# Mutating a minibinder against a Chloroflexota response regulator

The target was a DNA-binding response regulator from Chloroflexota.

Target sequence: MKSMAAILVIDDQIEHLQAVQMLLEAEGYRVTLCTSASEALTILETEPINLILADVAMPQMNGYQLLETIRRRVEWTGIPLVYLTGRALDSDIRFGKALGADDYLTKPIQPEDLLAVVEGKLRRYAQLLQQTPAVQPTSVEQLLQLGPLLIDPERHRAWIHEEELMLSAREFTLLTCLVRQAGRVMSARELVRITHKLDLDDTDEARELVRPLVRTLRQKLNLSPGQPGSIETVRGLGYRMLEVPPL

Starting minibinder: SLSQFVSDLFREMEEELKGLSEELKRILKEEGKDDEDGEYFREWVVRERRPELSREVFRKIQERMEREANQ

In silico complex, binder last:
Amino acid sequence: MKSMAAILVIDDQIEHLQAVQMLLEAEGYRVTLCTSASEALTILETEPINLILADVAMPQMNGYQLLETIRRRVEWTGIPLVYLTGRALDSDIRFGKALGADDYLTKPIQPEDLLAVVEGKLRRYAQLLQQTPAVQPTSVEQLLQLGPLLIDPERHRAWIHEEELMLSAREFTLLTCLVRQAGRVMSARELVRITHKLDLDDTDEARELVRPLVRTLRQKLNLSPGQPGSIETVRGLGYRMLEVPPL
Amino acid sequence: SLSQFVSDLFREMEEELKGLSEELKRILKEEGKDDEDGEYFREWVVRERRPELSREVFRKIQERMEREANQ
Repeated sequence: MKSMAAILVIDDQIEHLQAVQMLLEAEGYRVTLCTSASEALTILETEPINLILADVAMPQMNGYQLLETIRRRVEWTGIPLVYLTGRALDSDIRFGKALGADDYLTKPIQPEDLLAVVEGKLRRYAQLLQQTPAVQPTSVEQLLQLGPLLIDPERHRAWIHEEELMLSAREFTLLTCLVRQAGRVMSARELVRITHKLDLDDTDEARELVRPLVRTLRQKLNLSPGQPGSIETVRGLGYRMLEVPPL
Repeated sequence: SLSQFVSDLFREMEEELKGLSEELKRILKEEGKDDEDGEYFREWVVRERRPELSREVFRKIQERMEREANQ
């Protein structure tokens, strides 16, 4: 199955969201909508997103606060973000660019301009992903490798059998953690602290939060039980990634 | 009933969308559905692969929202 580029659209006005959704879906994109910055952050933790369209003016957390939050996370900092704004004042543009926005579109938005920016940002993002590590690997010593698995923590990218994995932020964090601790049993509480940033006392609650992440990650890895890089459940204790035997 | 979104669209683009509006109204009547939030229209545009229509609808919505913001 060909994967469709996934676009997150953030606007507190439902009519704007629905119009953008219609436009982008007709062009073949997968679209996720949300009406608040906090909902957007939850979606980013749980879904692979390739581009963000965000209204600057939102009542609870404006789009600049959202951008600052996204850019602090290494797993999200590479995702292109385009602001939709009702104002083209130099101060708004300069302020957003200082925070790391990739582009702006001024309302009323022409559909051709929106589609051109989306296509261009997605193309550059895809090119960037394909060029690493063949063109400019960070460093062999900085990459994590375990059997067929290769992880670049700095660029938030992972491959299995040389094909790139499309992981959510939480899935990537879980994978990276398990690879770094390969062979060690990681408890559900330890994993939830890392993946959900929660310090739970209740072991059963922690298991319920991490179980679907492990299930989805196993499906995406698609490894046979017992292979290096597969995830083993250690009953009553937690999860362990199986190591590569000595070469 | 057709949603405000679809009704506003057809009012603003009546000549360009007249045939499609009639087709959509016929489909909704035959299925006994009410497209209050424009969800059926949106899915129909995607299913029928009408990107040129989606662009015109989007443009009209943006123009209306700009007029309302300047009131």

All structures and effects on binding described here were predicted by computation, and none was measured in a laboratory.

## The middle of the binder's second helix

In round 1, R42L/R55Q ranked lower than the starting design. Both mutations lay in the binder's second helix, where Arg42 had rested on the target's Met22. Arg55 had lain against the target's Leu23, Pro111 and Leu115 while forming a salt bridge with Glu27. Glutamine cannot supply that charge, but the variant could not be placed reliably, and the decline could not be assigned to either mutation.

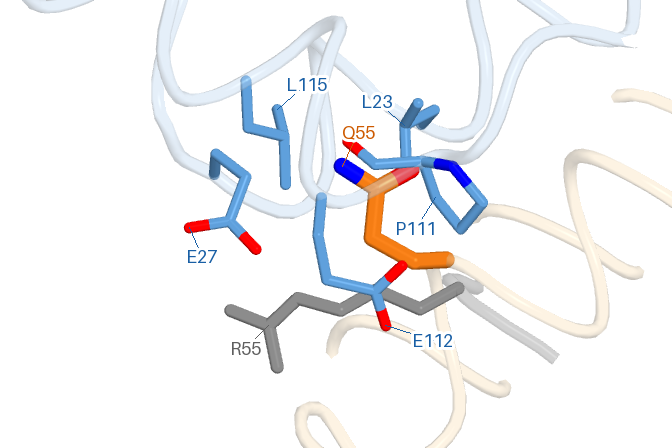
R55Q laid onto the earlier pose, with the old side chain in gray, the new one in orange, and target residues including Leu23, Glu27 and Pro111 in blue. Each close-up shows one of several predicted models, with close polar atoms joined by dashes; the discussion ignores those that don't recur across predictions.

Round 2 tested F58V, a poorer predicted binder than the parent sequence. The binder's Phe58 had occupied a hydrophobic patch formed by the target's Ala19, Val20, Leu23, Ile109 and Pro111. The variant's position on the target was uncertain. Valine is nonpolar but much smaller, and probably could not span the patch.

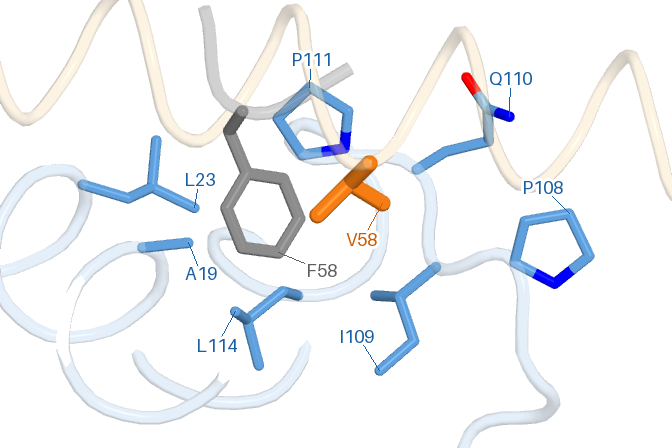
F58V laid onto the earlier pose, near the target's Ala19, Leu23, Ile109 and Pro111.

The pair R55L/E66K, in round 3, was inferior by the score. Leucine kept hydrocarbon at binder position 55 but gave up the charge that had paired with the target's Glu27. Lysine reversed the charge of Glu66, which had touched the target's Pro108. No dependable complex emerged, and the two effects could not be separated.

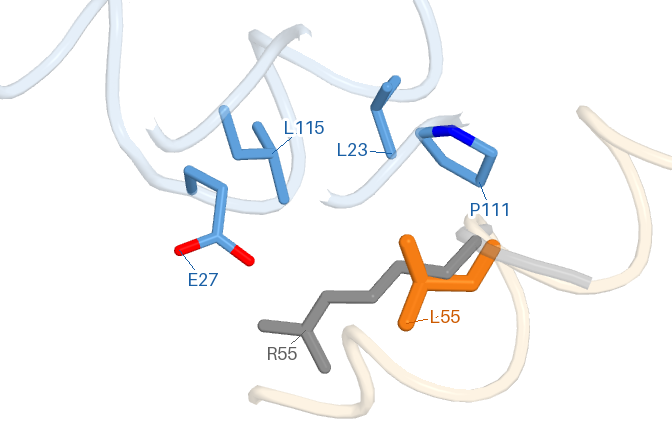
R55L with the target's Leu23, Glu27, Pro111 and Leu115.

With F58R in round 4, the design was less likely to bind, by the model. Arginine is large, but it would bring a charged group to the nonpolar target surface around Val20, Leu23 and Ile109 that the ring had covered. The cost of burying that charge may explain why no convincing arrangement was found.

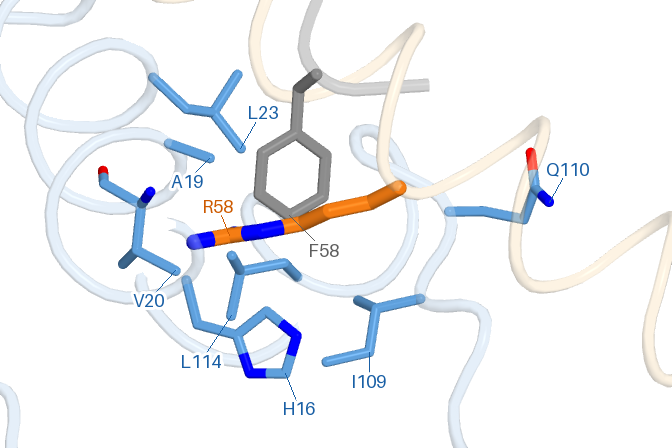
F58R laid onto the earlier pose, beside the target's Val20, Leu23 and Ile109.

Round 5 made R55V alone, and the variant was expected to be a weaker binder. Although its placement was unresolved, it showed that replacing the binder's Arg55 was enough to do harm. Arginine offers a hydrocarbon stem for the target's Leu23, Pro111 and Leu115 and a charged tip for Glu27. Valine, leucine and glutamine all lack that combination of reach and charge, a plausible common thread in rounds 1, 3 and 5.

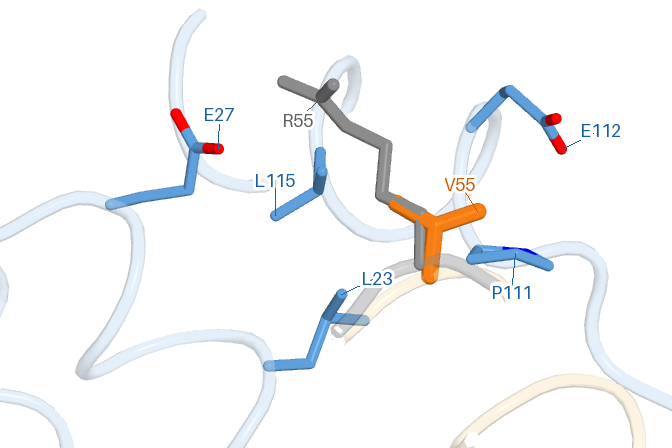
R55V with the target's Leu23, Glu27, Pro111 and Leu115.

## Contacts around the hydrophobic patch

In round 6, E66R ranked about level with the parent sequence and was not kept. Near the end of the binder's second helix, arginine rested on the target's Pro108 just as glutamate had. The contact seemed indifferent to charge, which made R55L the likelier source of the decline in round 3.

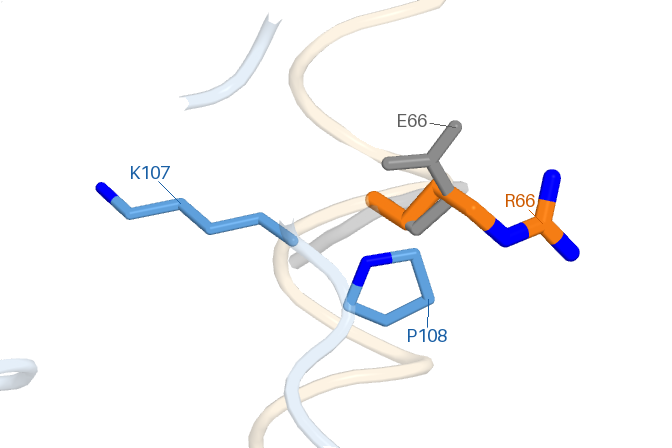
E66R beside the target's Lys107 and Pro108.

V57I, in round 7, was neither superior nor inferior by the score. Isoleucine preserved the contact that the binder's Val57 made with the target's Met22, as suits a similar nonpolar side chain. Elsewhere, the binder's Leu2 met the target's Gln18, and its Arg42 formed a salt bridge with the target's Glu25. These additions brought no net benefit, and valine stayed.

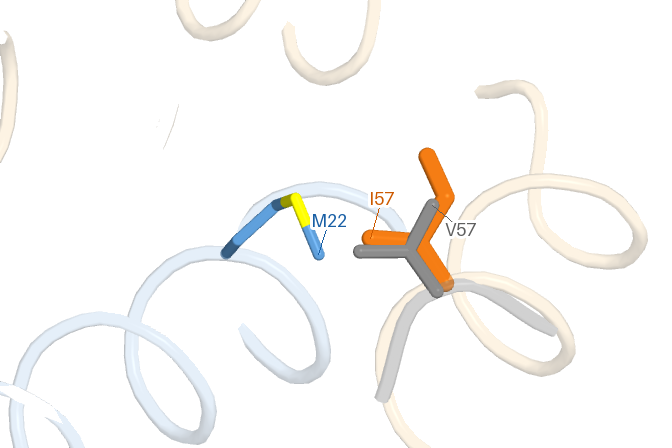
V57I against the target's Met22.

Round 8 introduced R59I and gave a poorer predicted binder. The binder's Arg59 had hydrogen-bonded to the target's Gln110, leaned on Pro111 and formed a salt bridge with Glu112. An isoleucine side chain can make neither polar interaction, which probably accounted for the model's difficulty in docking the variant.

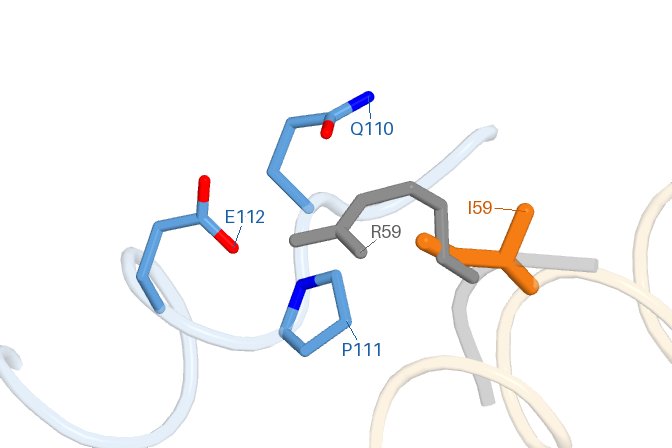
R59I with the target's Gln110, Pro111 and Glu112.

F58L ranked lower in round 9. Leucine is a closer substitute for phenylalanine than valine is, yet it too left the complex poorly defined. Hydrophobicity alone was evidently insufficient: the target surface between Ala19, Leu23 and Pro111 seemed to need the breadth of the ring.

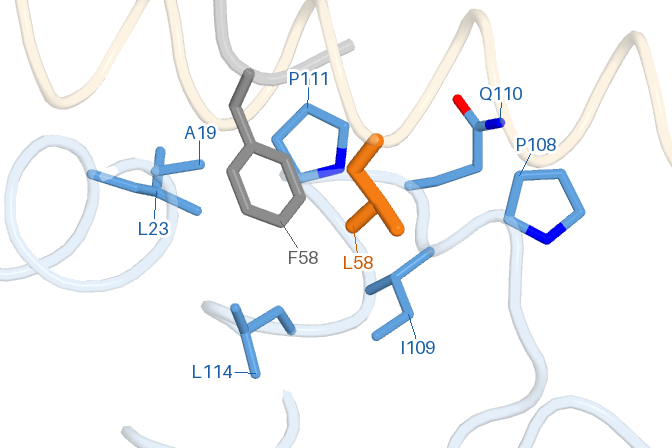
F58L laid onto the earlier pose, near the target's Ala19, Leu23, Ile109 and Pro111.

In round 10, F58M/E66W was less likely to bind, by the model. A flexible methionine replaced the binder's ring on the hydrophobic patch, and a bulky tryptophan replaced the glutamate beside the target's Pro108. No trustworthy contacts could be read. Earlier rounds cast suspicion on position 58, but neither mutation was tested alone.

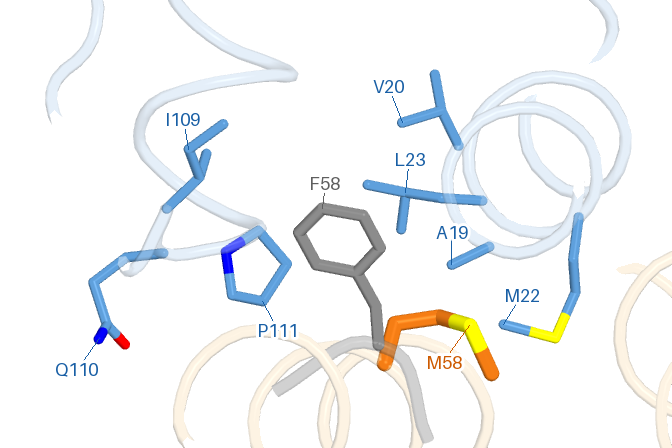
F58M laid onto the earlier pose, among the target's Ala19, Val20, Leu23 and Ile109.

Round 11 tried F58H, which was inferior by the score and again lacked a reliable placement. Histidine retains a flat ring, but a smaller, polar one whose nitrogens would find few partners among the target's Ala19, Val20 and Ile109. Taken together, the variants at binder position 58 suggested a need for size, flatness and nonpolar character at once.

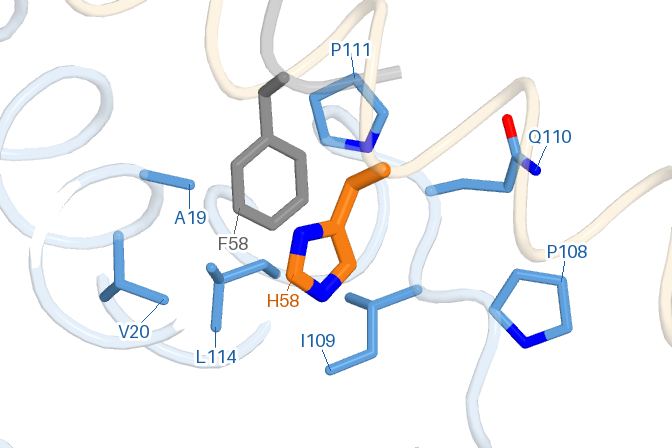
F58H laid onto the earlier pose, near the target's Ala19, Val20, Ile109 and Pro111.

## Along the length of the second helix

Y40W, in round 12, ranked higher and became the parent sequence. Position 40 lay early in the binder's second helix, and neither tyrosine nor tryptophan made steady contact with the target. The binder's Arg42 gained a salt bridge with the target's Glu25, but that bridge had also appeared in round 7 without benefit. The contacts therefore left the improvement unexplained.

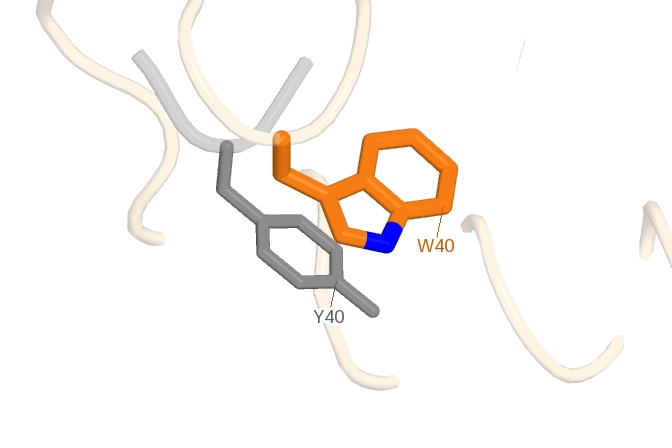
Y40W, with no target residue close enough to be drawn.

In round 13, V57Q was expected to be a much weaker binder than the new parent sequence. The binder's Val57 had lain against the target's Met22, and with glutamine the model could not settle on a complex. Since isoleucine had been tolerated, the likely problem was a polar amide at a spot suited to a branched hydrocarbon.

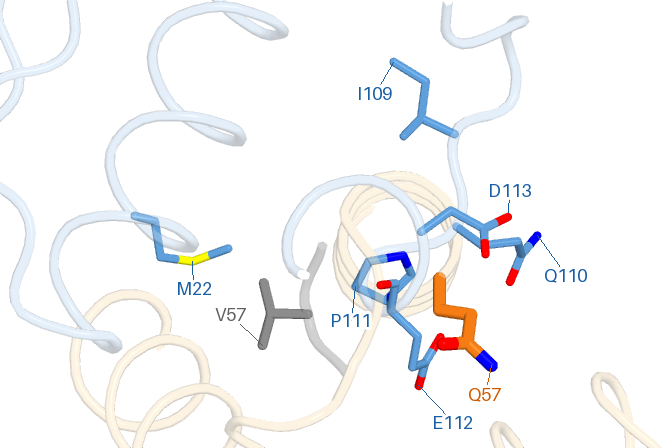
V57Q laid onto the earlier pose, with target residues including Met22, Ile109 and Pro111.

Round 14 tested Q62M, which left the ranking essentially unchanged and was not adopted. The binder's Gln62 had touched the target's Pro108 and Ile109 and hydrogen-bonded to the Ile109 backbone. Methionine lay against the target's His16 instead, while the binder's Phe58 gained contact with the target's Leu114. The new packing may have offset the lost hydrogen bond.

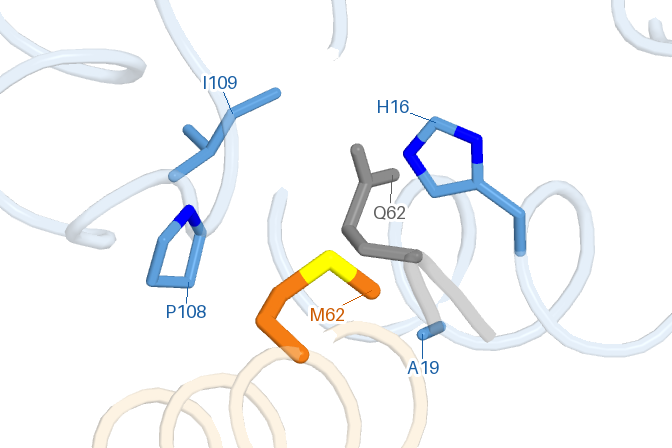
Q62M near the target's His16, Ala19, Pro108 and Ile109, with the old binder laid onto the new pose.

A poorer predicted binder came from Q62Y in round 15. Its binding geometry was uncertain, but a rigid ring may have fitted badly where glutamine had met the target's Pro108 and Ile109. Glutamine and methionine, both tolerated, are slender and flexible, so shape seemed to matter more than polarity.

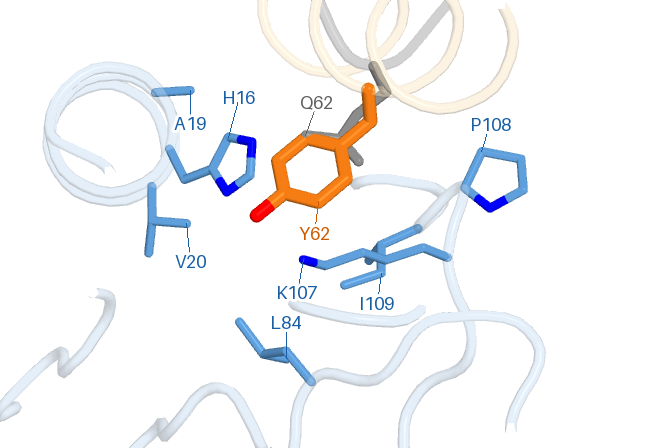
Q62Y with target residues including His16, Ala19, Pro108 and Ile109.

## Both helices and their target contacts

In round 16, E31K/Q62M was superior by the score, and both mutations joined Y40W in the parent sequence. Position 31, in the binder's first helix, had no steady target contact as glutamate or lysine. Met62 gave up glutamine's hydrogen bond and only grazed the target's His16, Ala19, Pro108 and Ile109. Because Q62M alone had been neutral, the gain presumably required E31K, by itself or with methionine. The contacts did not reveal why.

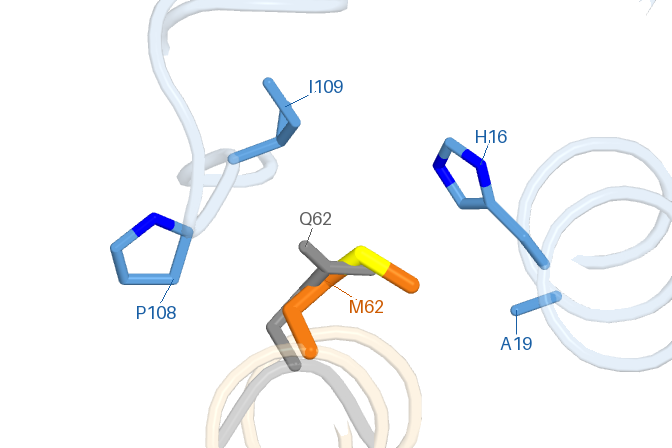
Q62M, made together with E31K, near the target's His16, Ala19, Pro108 and Ile109.

Round 17 introduced P51K, which ranked far higher and was carried forward. The binder's Pro51, within the second helix, had rested on the target's Ala26. Lysine lay against the target's Glu27, although no salt bridge was seen, and the whole binder shifted. Its first helix gained contacts, with Leu2 and Val6 on the target's Glu15 and Phe10 on Gln18. Meanwhile the binder's Phe41 and Arg42 left the target's Met22, and Arg42 also left Gln21. Proline lacks the backbone hydrogen that a regular helix uses, so its removal may have let the helix lie differently, and this could have mattered more than lysine's own contact.

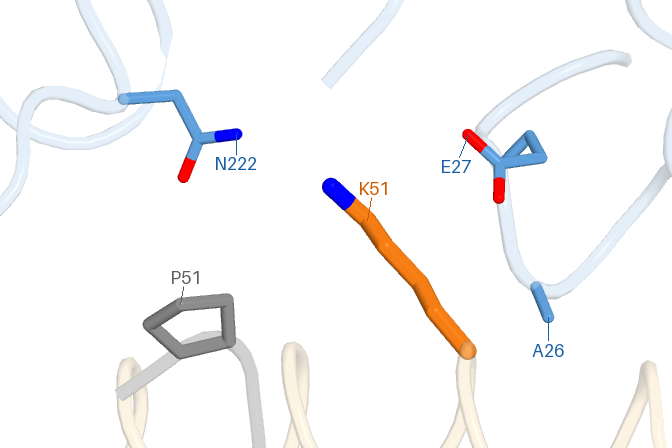
P51K near the target's Ala26, Glu27 and Asn222, with the old binder laid onto the new pose.

## The resulting interface

The best design carried E31K/Y40W/P51K/Q62M. It was a far better predicted binder than the starting design, and its interface was modelled with confidence.

Final sequence: SLSQFVSDLFREMEEELKGLSEELKRILKEKGKDDEDGEWFREWVVRERRKELSREVFRKIMERMEREANQ

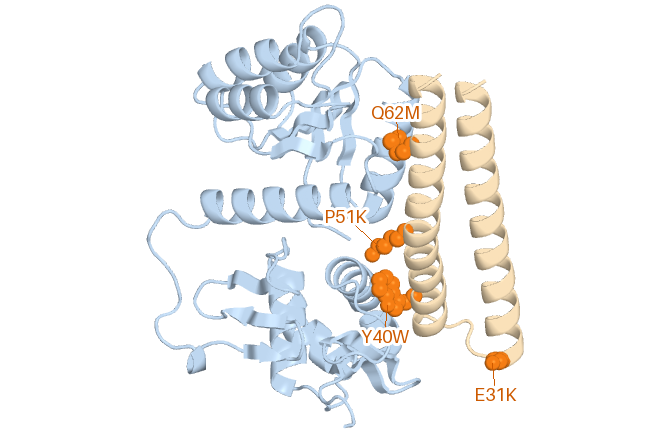
The whole final complex, with the target in pale blue, the binder in pale orange and the side chains that differ from the start as orange spheres.

In this model, the early part of the binder's second helix also engaged a second target surface. Trp40, without a steady partner when introduced, lay against the target's Arg218, Gln219 and Asn222, and Trp44 covered Ser224 and Pro225. Binder carboxylates formed salt bridges with target arginines: Glu36 with Arg211, Asp37 with Arg218, and Glu39 and Glu43 with Arg215. Those acidic residues were never mutated, so their individual worth remained unknown.

The predictions favored a core of phenylalanine at binder position 58, covering the target's Ala19, Val20, Leu23, Ile109, Pro111 and Leu114. Around it they favored arginines at 55 and 59, to pair with the target's Glu27 and Glu112, and valine or isoleucine at 57 against Met22. Position 62 accepted flexible glutamine or methionine, and 66 accepted either charge. Tryptophan at 40, lysine in place of proline at 51, and lysine at 31 alongside Met62 were also preferred, for less certain reasons. The changes to avoid, by these predictions, were smaller or polar residues at 58, shorter uncharged ones at 55 or 59, a polar amide at 57 and a bulky ring at 62.